The site on this target, a ThiS family protein, poses a problem of mixed chemistry. Its helices and loops set acidic and basic side chains next to nonpolar ones, so a binder has to cover the greasy patches while compensating any charges it shields from water. The binder here was an antibody Fv, and a script proposed substitutions, each trial building on the best design so far, called the template. Every structure and every statement about binding below comes from computed predictions, not from measurement.

Target sequence: MAKLRLLKTGHGDLCLAEWDKDRPETITDAAAAFAEHFTPGRLAFRLDGPGQTRPIRAFDATAPEILLVPAIQGG

Starting antibody: VH: EVQLQQSGAELVKPGASVKLSCTSSGFSFADYFYQWVKQRPEEGLEWIGRIYPGDGYLKYDPKFQGKATITVDTSSNTAYLQLNSLTSEDTALYYCTRLEVLTVRLKEYWGQGTLVTVSA VL: DIQMTQSPASLSASVGETVTITCRASGNVGYYVSWFQQKQGKSPQLLVYSASRLADGVPSRFSGSGSGTQYSLKINSLQPEDFGTYYCQHTGRGPDTFGGGTKLEIK

The predicted pose of the binder on its target:
Amino acid sequence: MAKLRLLKTGHGDLCLAEWDKDRPETITDAAAAFAEHFTPGRLAFRLDGPGQTRPIRAFDATAPEILLVPAIQGG
Amino acid sequence: EVQLQQSGAELVKPGASVKLSCTSSGFSFADYFYQWVKQRPEEGLEWIGRIYPGDGYLKYDPKFQGKATITVDTSSNTAYLQLNSLTSEDTALYYCTRLEVLTVRLKEYWGQGTLVTVSA
Amino acid sequence: DIQMTQSPASLSASVGETVTITCRASGNVGYYVSWFQQKQGKSPQLLVYSASRLADGVPSRFSGSGSGTQYSLKINSLQPEDFGTYYCQHTGRGPDTFGGGTKLEIK
Repeated sequence: MAKLRLLKTGHGDLCLAEWDKDRPETITDAAAAFAEHFTPGRLAFRLDGPGQTRPIRAFDATAPEILLVPAIQGG
Repeated sequence: EVQLQQSGAELVKPGASVKLSCTSSGFSFADYFYQWVKQRPEEGLEWIGRIYPGDGYLKYDPKFQGKATITVDTSSNTAYLQLNSLTSEDTALYYCTRLEVLTVRLKEYWGQGTLVTVSA
Repeated sequence: DIQMTQSPASLSASVGETVTITCRASGNVGYYVSWFQQKQGKSPQLLVYSASRLADGVPSRFSGSGSGTQYSLKINSLQPEDFGTYYCQHTGRGPDTFGGGTKLEIK
């Protein structure tokens, strides 16, 4: 089970979706959730384990975990 | 117009093997799932298995383990189904399918089918 | 493995009628049910996935429903192009087994 999570400032993480290649339709749902929540001003990362964090610009079904974070903006 | 082009009909003898091909048009071969489905005359549909070229995910129906081998060649955008030790039970129409999972709604394209006839 | 028992095996109906085809799973499939249409001499086409979601380009007269082990495909106001064979399939657990099919014929 792979996961799409959103880091909420001050509230920890929210799991937006889970997907599984045994059920390809779950990938379509997770990609839709990614597109909905990957808004301007957010960053996306795939997490492949300790110290293995890589930025992404599009949903990646091969990732075990994707984290959306707000970008820190001054002003 | 043609999303999946399957190889032509096969006439083979019992005990032989055959390798069917399914060439995919489109932008992202590695981002699609490819599946194979068997349909015998006057019979329903039987799911054989699914492969995801992006990371090598591969799943078979256990009853096709050892009978069928699904592979891909990303350089030619082609998925393959190899059938071993053919018997009359393997005479069927074999479809490849392509699942596009990175769209707003799931899309599934089916090839035209390849008829395999196993005859002594 | 989860088996899909599809009923009826055949069904006769007239243009304009509403029909319902059902599939019963031998175990819970968690809404992971798809429906396909196969017209005579053609490849199957996806109609519904995830129990109730219409595939791209599918008319709204088709609808899917169900939960647990019981799933249905409903076709409102049948059109001439709707006659053919319909299959359910699960992607819940184990192999992605199809139902045995329902042949929908013009009355």

Numbering runs sequentially along each chain, with antibody residues marked heavy or light. At the start, heavy CDR-H2 gathered around target Lys21 and Asp22, heavy Phe33 and CDR-H3 covered target Pro24 and Ile27, and the light chain met target Arg23, Glu25, Thr26 and Asp29.

The first trial combined heavy Leu106Arg in CDR-H3 with light Ser50Glu in CDR-L2. Both original residues grazed target Glu25, and the leucine also brushed target Thr28. Predicted binding was greatly reduced, and no reliable complex emerged. Crowding new charges around Glu25, one of them another acid, may have been costly, but neither substitution was tested alone.

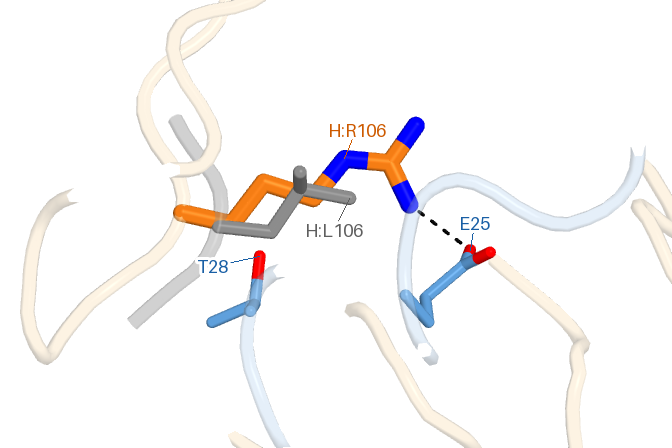
Heavy Leu106Arg is shown with target Glu25 and Thr28; in the close-ups, the old side chain is gray, the new one orange and target residues blue. In every panel, a dashed line is a polar contact in that particular model; the text counts only contacts that most of the models share.

Trial 2 made heavy Val104Pro/Leu106Met in CDR-H3 and light Gly92Asp in CDR-L3. The valine and leucine had only marginal contacts, around target Thr28 and Glu25, while the glycine backbone hydrogen-bonded to target Arg23. The variant outperformed the template in silico and replaced it. Heavy Met106 packed against target Pro24 and Glu25, light Asp92 formed a salt bridge with Arg23, and heavy Pro104 still only skimmed Thr28. Target Asp22 gained a salt bridge to heavy Lys59 and a backbone hydrogen bond to light Arg93, although that arginine lay near the similarly charged Arg23. Flexible methionine may have filled space that branched leucine could not, but the gain belonged to the set as a whole.

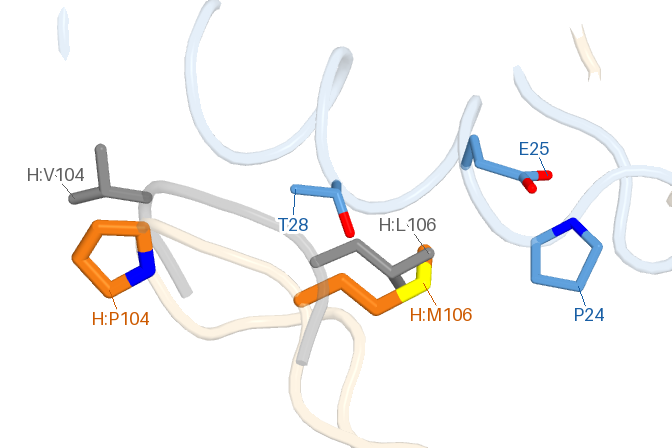
Heavy Val104Pro/Leu106Met is shown with target Pro24, Glu25 and Thr28.

Heavy Leu102Gly and light Asp92Gly came next, removing a CDR-H3 side chain that rested on target Phe59 and the partner of target Arg23. The pair ranked worse. Both glycines made only faint contact, and heavy Arg50 lost its hydrogen bonds to the backbone of target Lys21 and Asp22. Lost packing, lost charge pairing and looser loops were all plausible causes.

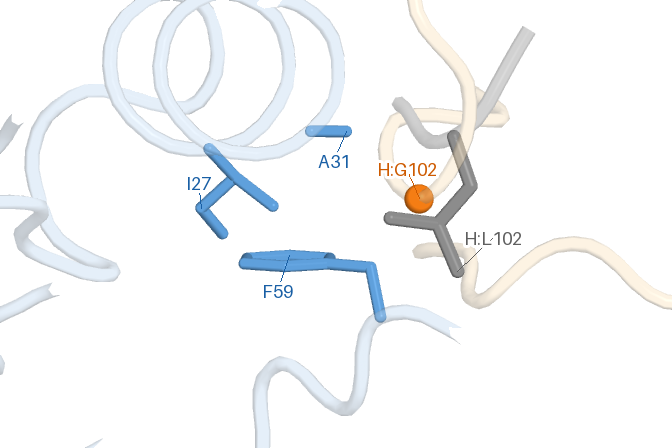
Heavy Leu102Gly is shown with target Ile27, Ala31 and Phe59.

In trial 4, heavy Tyr57Asn/Leu99Asn changed a CDR-H2 tyrosine that packed on and hydrogen-bonded to target Lys21 and Asp22, and a CDR-H3 leucine that lay against target Pro24. The calculation strongly disfavored the result. Heavy Asn57 kept only packing on Lys21, Asn99 had no stable contact, and heavy Phe33 lost its hold on target Lys21 and Ile27. Asparagine was probably too short to replace the tyrosine and too polar to cover a proline ring.

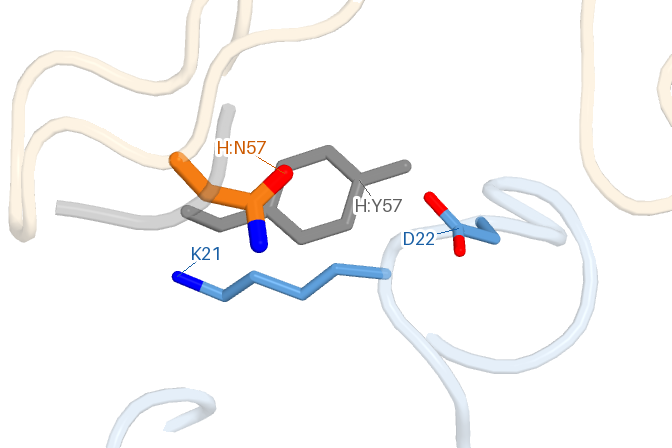
Heavy Tyr57Asn is shown with target Lys21 and Asp22.

Heavy Tyr52Phe, in trial 5, took the hydroxyl off a CDR-H2 ring that lay against target Lys21. Predicted binding was essentially unchanged, and the template stayed. The phenylalanine packed on the same lysine, though heavy Arg50 lost its hydrogen bond to the Lys21 backbone. The hydroxyl therefore seemed dispensable, with the ring supplying the contact.

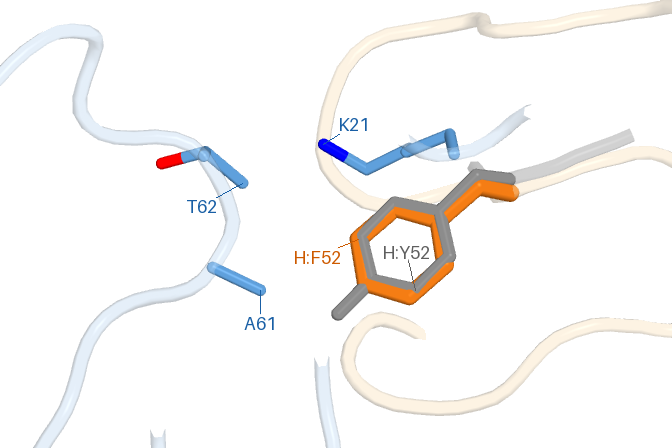
Heavy Tyr52Phe is shown with target Lys21, Ala61 and Thr62.

Trial 6 tested heavy Leu102Thr alone, at the residue resting on target Phe59. Predicted binding was improved, and this became the template. Threonine kept the Phe59 contact, and heavy Pro104 now packed on target Ala32. A compact, beta-branched side chain may have let the loop settle closer to the helix while still offering some nonpolar surface.

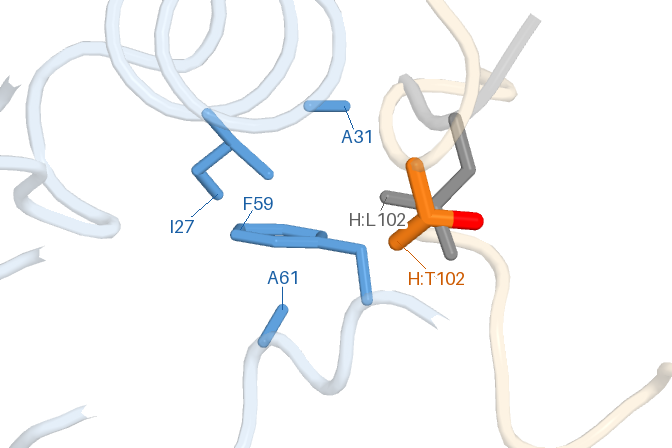
Heavy Leu102Thr is shown with target Ile27, Ala31, Phe59 and Ala61.

Two arginines were replaced in trial 7, by heavy Arg50Gly and light Arg53Phe. The former, in CDR-H2, had packed on target Pro24, and the latter, in CDR-L2, had formed a salt bridge with target Asp29. The variant underperformed in silico. It adopted a different pose, with neither new residue in steady contact, which suggested that one or both arginines helped to orient the antibody.

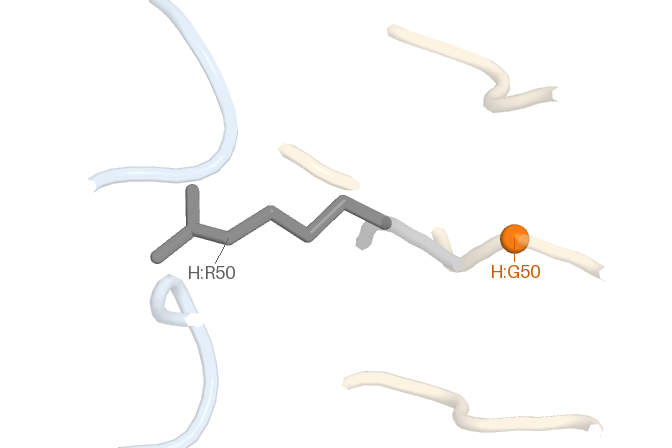
Heavy Arg50Gly is shown with the old binder laid onto the new pose, and no target residue lies near enough to be drawn.

Trial 8 introduced heavy Pro104Phe where the proline sat against target Ala32. This was predicted to weaken binding sharply. Phenylalanine still touched Ala32, but the loop's contacts shifted: heavy Val101 lost its backbone hydrogen bonds with target Thr28, and heavy Thr102 left target Phe59. New helix contacts from heavy Thr103 and Arg105 did not compensate. The large ring, or the loss of proline's rigidity, probably disturbed the fit of CDR-H3.

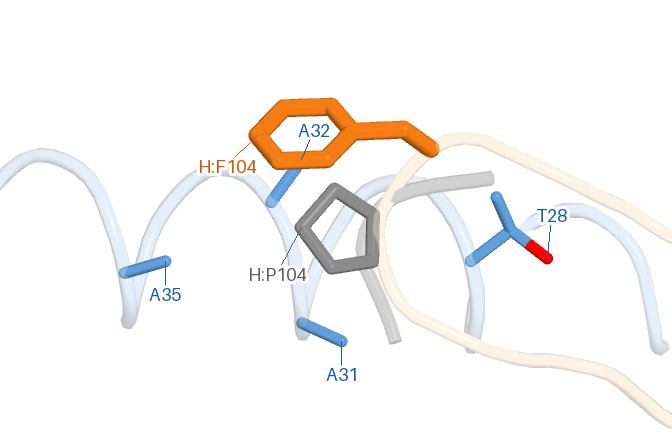
Heavy Pro104Phe is shown with target Thr28, Ala31, Ala32 and Ala35.

Heavy Lys59Tyr/Thr103Glu/Met106Trp made up trial 9. The lysine had paired with target Asp22, the threonine had brushed target Thr28 and Ala31, and the methionine had covered target Pro24 and Glu25. The design ranked far worse and yielded no trustworthy pose. It removed a salt bridge, put an acid by an acid-bearing helix and added bulk at a packed position, any of which could have been responsible.

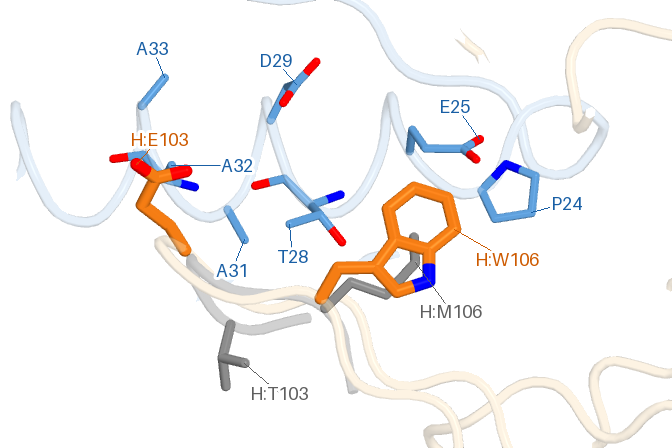
Heavy Thr103Glu/Met106Trp is shown on the template's pose, with target Pro24, Glu25, Thr28, Asp29 and Ala31 among the residues drawn.

Trial 10 turned to light Tyr32Glu/Ser50Tyr. The CDR-L1 tyrosine had lain across target Arg23, Glu25 and Thr26, while the serine had scarcely reached Glu25. Predicted binding fell steeply, and the calculation found no dependable placement. Trading a broad ring for a carboxylate beside Glu25 may have cost packing and added repulsion, and the new tyrosine may have lacked room.

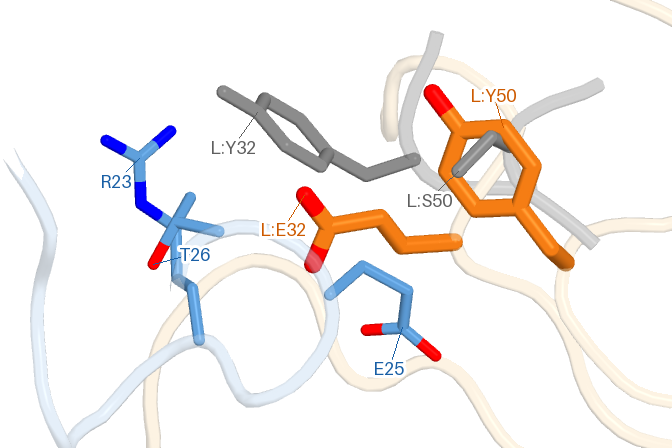
Light Tyr32Glu/Ser50Tyr is shown with target Arg23, Glu25 and Thr26.

In trial 11, heavy Thr102Leu/Met106Leu and light Asp92Gly restored the starting residues at positions touching target Phe59, Pro24 and Glu25, and Arg23, respectively. The combination was heavily disfavored by the calculation. Heavy Leu106 reached Glu25 but not Pro24, the Arg23 salt bridge gave way to a backbone hydrogen bond, and light Arg93 let go of target Asp22. Heavy Pro104 remained but lost target Ala32, so the proline alone evidently could not sustain the earlier gains.

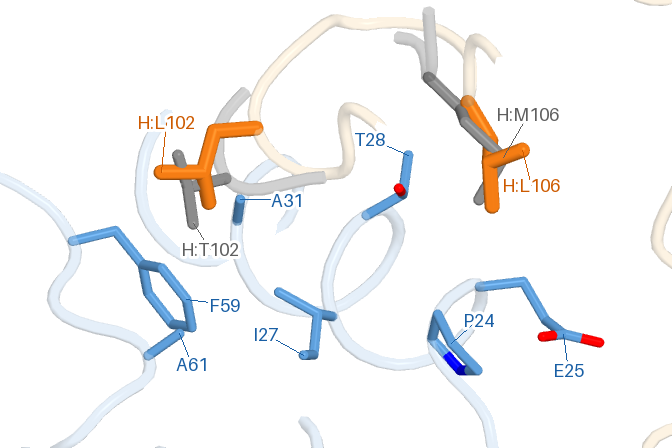
Heavy Thr102Leu/Met106Leu is shown with target residues including Pro24, Glu25, Ile27 and Phe59.

Trial 12, heavy Phe33Leu/Arg50Thr, altered the CDR-H1 ring spanning target Lys21, Pro24 and Ile27, along with the arginine beside Pro24. It underperformed badly in silico, with no credible binding geometry. Shrinking both side chains plausibly left the nonpolar center of the site poorly covered.

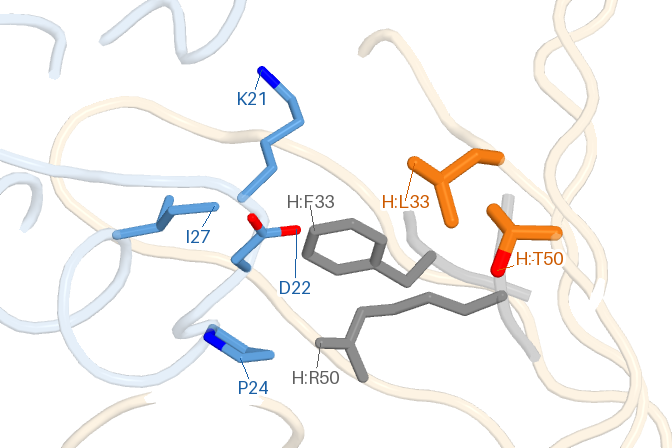
Heavy Phe33Leu/Arg50Thr is laid onto the template's pose with target Lys21, Asp22, Pro24 and Ile27.

Trial 13 exchanged three aromatic residues through heavy Phe33Trp/Tyr52Thr and light Tyr32Leu. The heavy rings had both touched target Lys21, with Phe33 also on target Pro24 and Ile27, and the light ring had covered target Arg23, Glu25 and Thr26. The variant ranked much worse, and its pose could not be assigned with confidence. Tryptophan may have been too large, or the smaller residues poor replacements for flat rings.

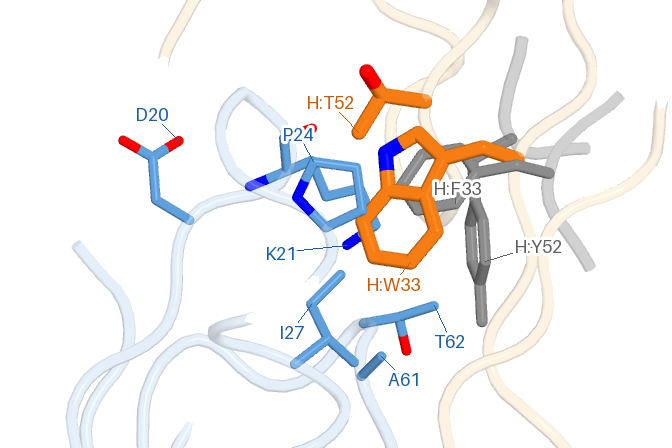
Heavy Phe33Trp/Tyr52Thr is laid onto the template's pose with target Asp20, Lys21, Pro24, Ile27, Ala61 and Thr62.

Heavy Gly54Gln/Pro104Thr, in trial 14, changed a CDR-H2 glycine that just reached target Thr62 and the proline on target Ala32. Predicted binding was reduced. Glutamine packed on Thr62 and threonine kept Ala32, but packing was lost between heavy Phe33 and target Pro24, heavy Tyr57 and target Asp22, and heavy Thr102 and target Phe59. Glycine and proline both influence backbone shape, so either replacement could have shifted a loop.

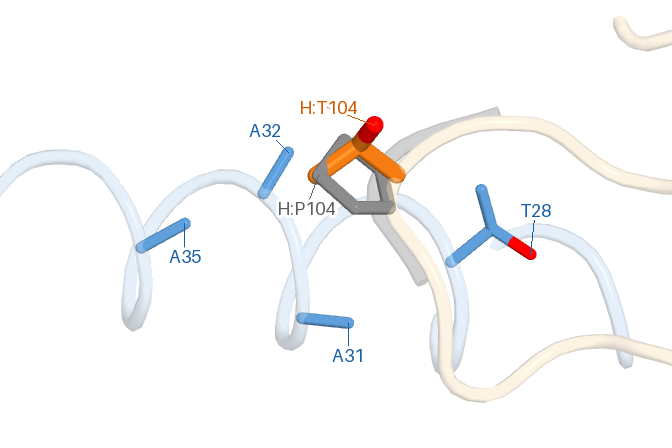
Heavy Pro104Thr is shown with target Thr28, Ala31, Ala32 and Ala35.

Trial 15 joined heavy Met106Leu/Lys107Phe to light Asp92Gly. The methionine had packed on target Pro24 and Glu25, the aspartate had paired with target Arg23, and the CDR-H3 lysine had no stable target contact. The set was predicted to weaken binding greatly. Heavy Leu106 touched target Glu25 and Thr28 but missed Pro24, heavy Phe107 found no partner, and light Gly92 offered Arg23 only a backbone hydrogen bond. Light Arg93 again lost target Asp22. The resemblance to trial 11 suggested that heavy Met106, light Asp92 or both mattered.

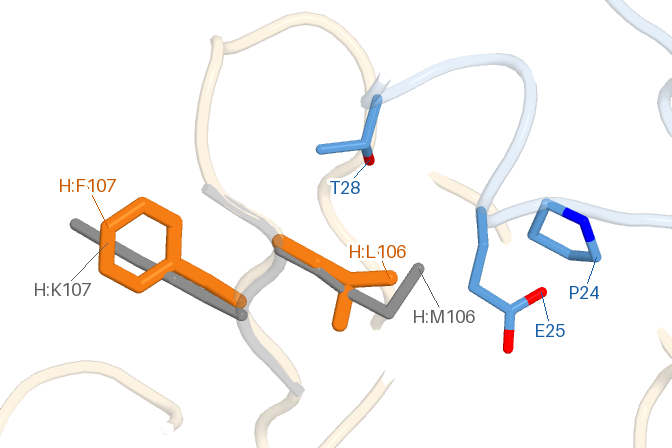
Heavy Met106Leu/Lys107Phe is shown with target Pro24, Glu25 and Thr28.

Trial 16 paired heavy Tyr32Ala with light Tyr32Phe. The heavy tyrosine, in CDR-H1, had no steady contact with the target, whereas the light one covered target Arg23, Glu25 and Thr26. The calculation favored this variant, which became the template. Light Phe32 kept the same packing, heavy Ala32 made no lasting contact, and light Asp92 lost its salt bridge to Arg23. These contacts did not explain the gain, though they implied that the light-chain hydroxyl was unnecessary.

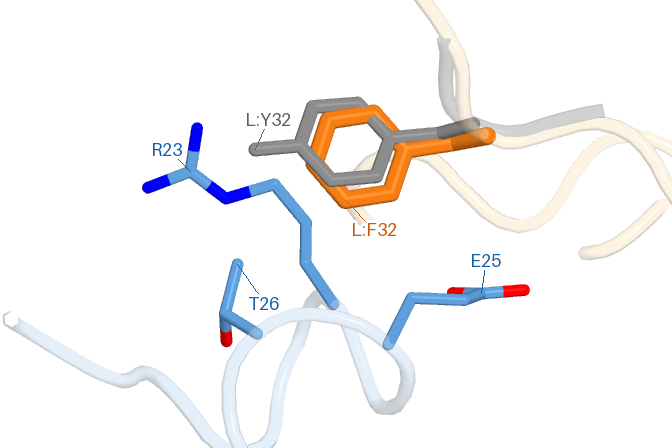
Light Tyr32Phe is shown with target Arg23, Glu25 and Thr26.

Light Ser34Arg, in trial 17, lengthened a CDR-L1 residue at the edge of contact with target Glu25. It ranked about level with the template, which was retained. The arginine formed a salt bridge with Glu25, but the cost of desolvating and ordering a long charged side chain may have cancelled the benefit.

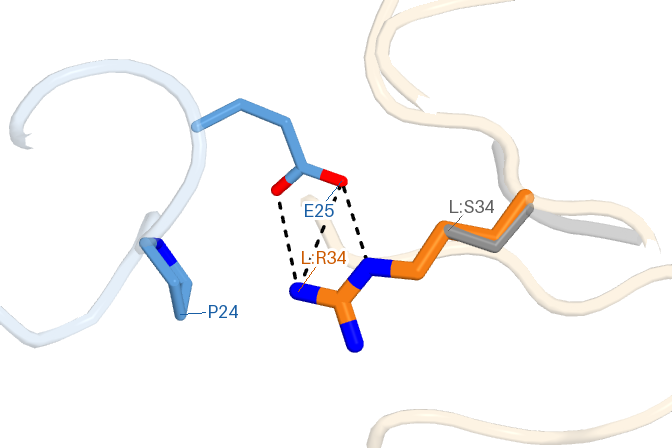
Light Ser34Arg is shown with target Pro24 and Glu25.

Trial 18 combined heavy Thr102Ser with light Thr91Tyr/Gly94Lys. The heavy threonine had packed on target Phe59, while in CDR-L3 the threonine had hydrogen-bonded to target Glu25 and the glycine had grazed target Asp22. The variant ranked worse. Heavy Ser102 kept Phe59, light Tyr91 traded the hydrogen bond for packing on target Pro24 and Glu25, and light Lys94 found no stable partner. Heavy Arg50 lost Pro24, while light Asp92 regained its salt bridge to target Arg23. The tyrosine may have deprived Glu25 of a polar partner and crowded Arg50, although its effect was not isolated.

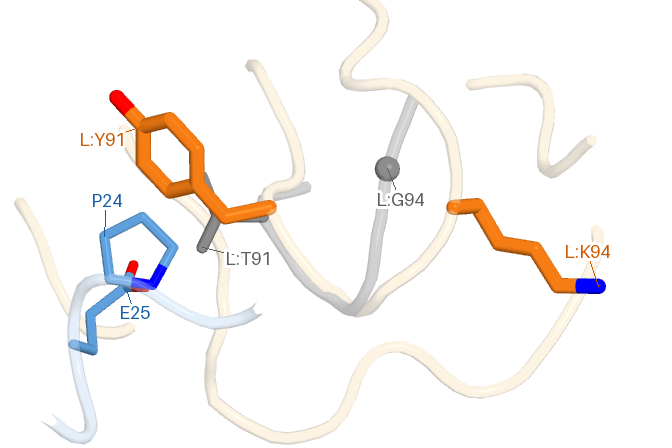
Light Thr91Tyr/Gly94Lys is shown with target Pro24 and Glu25.

The best design overall was the template from trial 16, carrying heavy Tyr32Ala/Leu102Thr/Val104Pro/Leu106Met and light Tyr32Phe/Gly92Asp. It ranked far better than the starting antibody, and its interface was predicted with confidence.

Final antibody: VH: EVQLQQSGAELVKPGASVKLSCTSSGFSFADAFYQWVKQRPEEGLEWIGRIYPGDGYLKYDPKFQGKATITVDTSSNTAYLQLNSLTSEDTALYYCTRLEVTTPRMKEYWGQGTLVTVSA VL: DIQMTQSPASLSASVGETVTITCRASGNVGYFVSWFQQKQGKSPQLLVYSASRLADGVPSRFSGSGSGTQYSLKINSLQPEDFGTYYCQHTDRGPDTFGGGTKLEIK

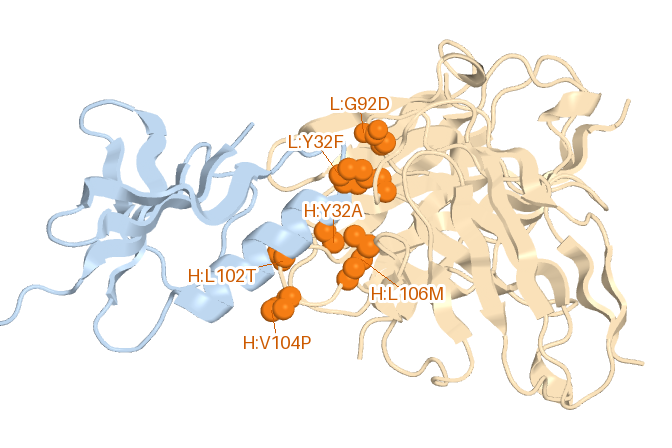
The whole final complex is shown with the target in pale blue, the binder in pale orange and side chains differing from the start as orange spheres.

Taken together, the predictions favored close cover of target Pro24 and Ile27, supplied by heavy Phe33, Leu99, Val101 and Met106, with the Val101 backbone hydrogen-bonded to target Thr28. Nearby, they favored a compact threonine at heavy 102 against target Phe59 and proline at heavy 104 against target Ala32. Aromatic rings suited the charged stretch: heavy 52 on target Lys21 and light 32 across target Arg23, Glu25 and Thr26 could be phenylalanine, whereas heavy Tyr57 also made hydrogen bonds.

The favored design gave the target's polar groups specific partners, with heavy Asp55 at Lys21, heavy Lys59 at Asp22, heavy Arg50 at the backbone of both, light Thr91 at Glu25, and light Tyr31 and Arg53 at Asp29. Salt bridges alone were a poor guide, since adding one to Glu25 left predicted binding unchanged and the best design lacked the one to Arg23, despite keeping light Asp92. The calculations disfavored phenylalanine at heavy 104 and, with less certainty because these changes came in combinations, new acids near target Glu25, leucine or bulkier residues at heavy 106, loss of the interface rings, and shortening of the side chains around target Pro24.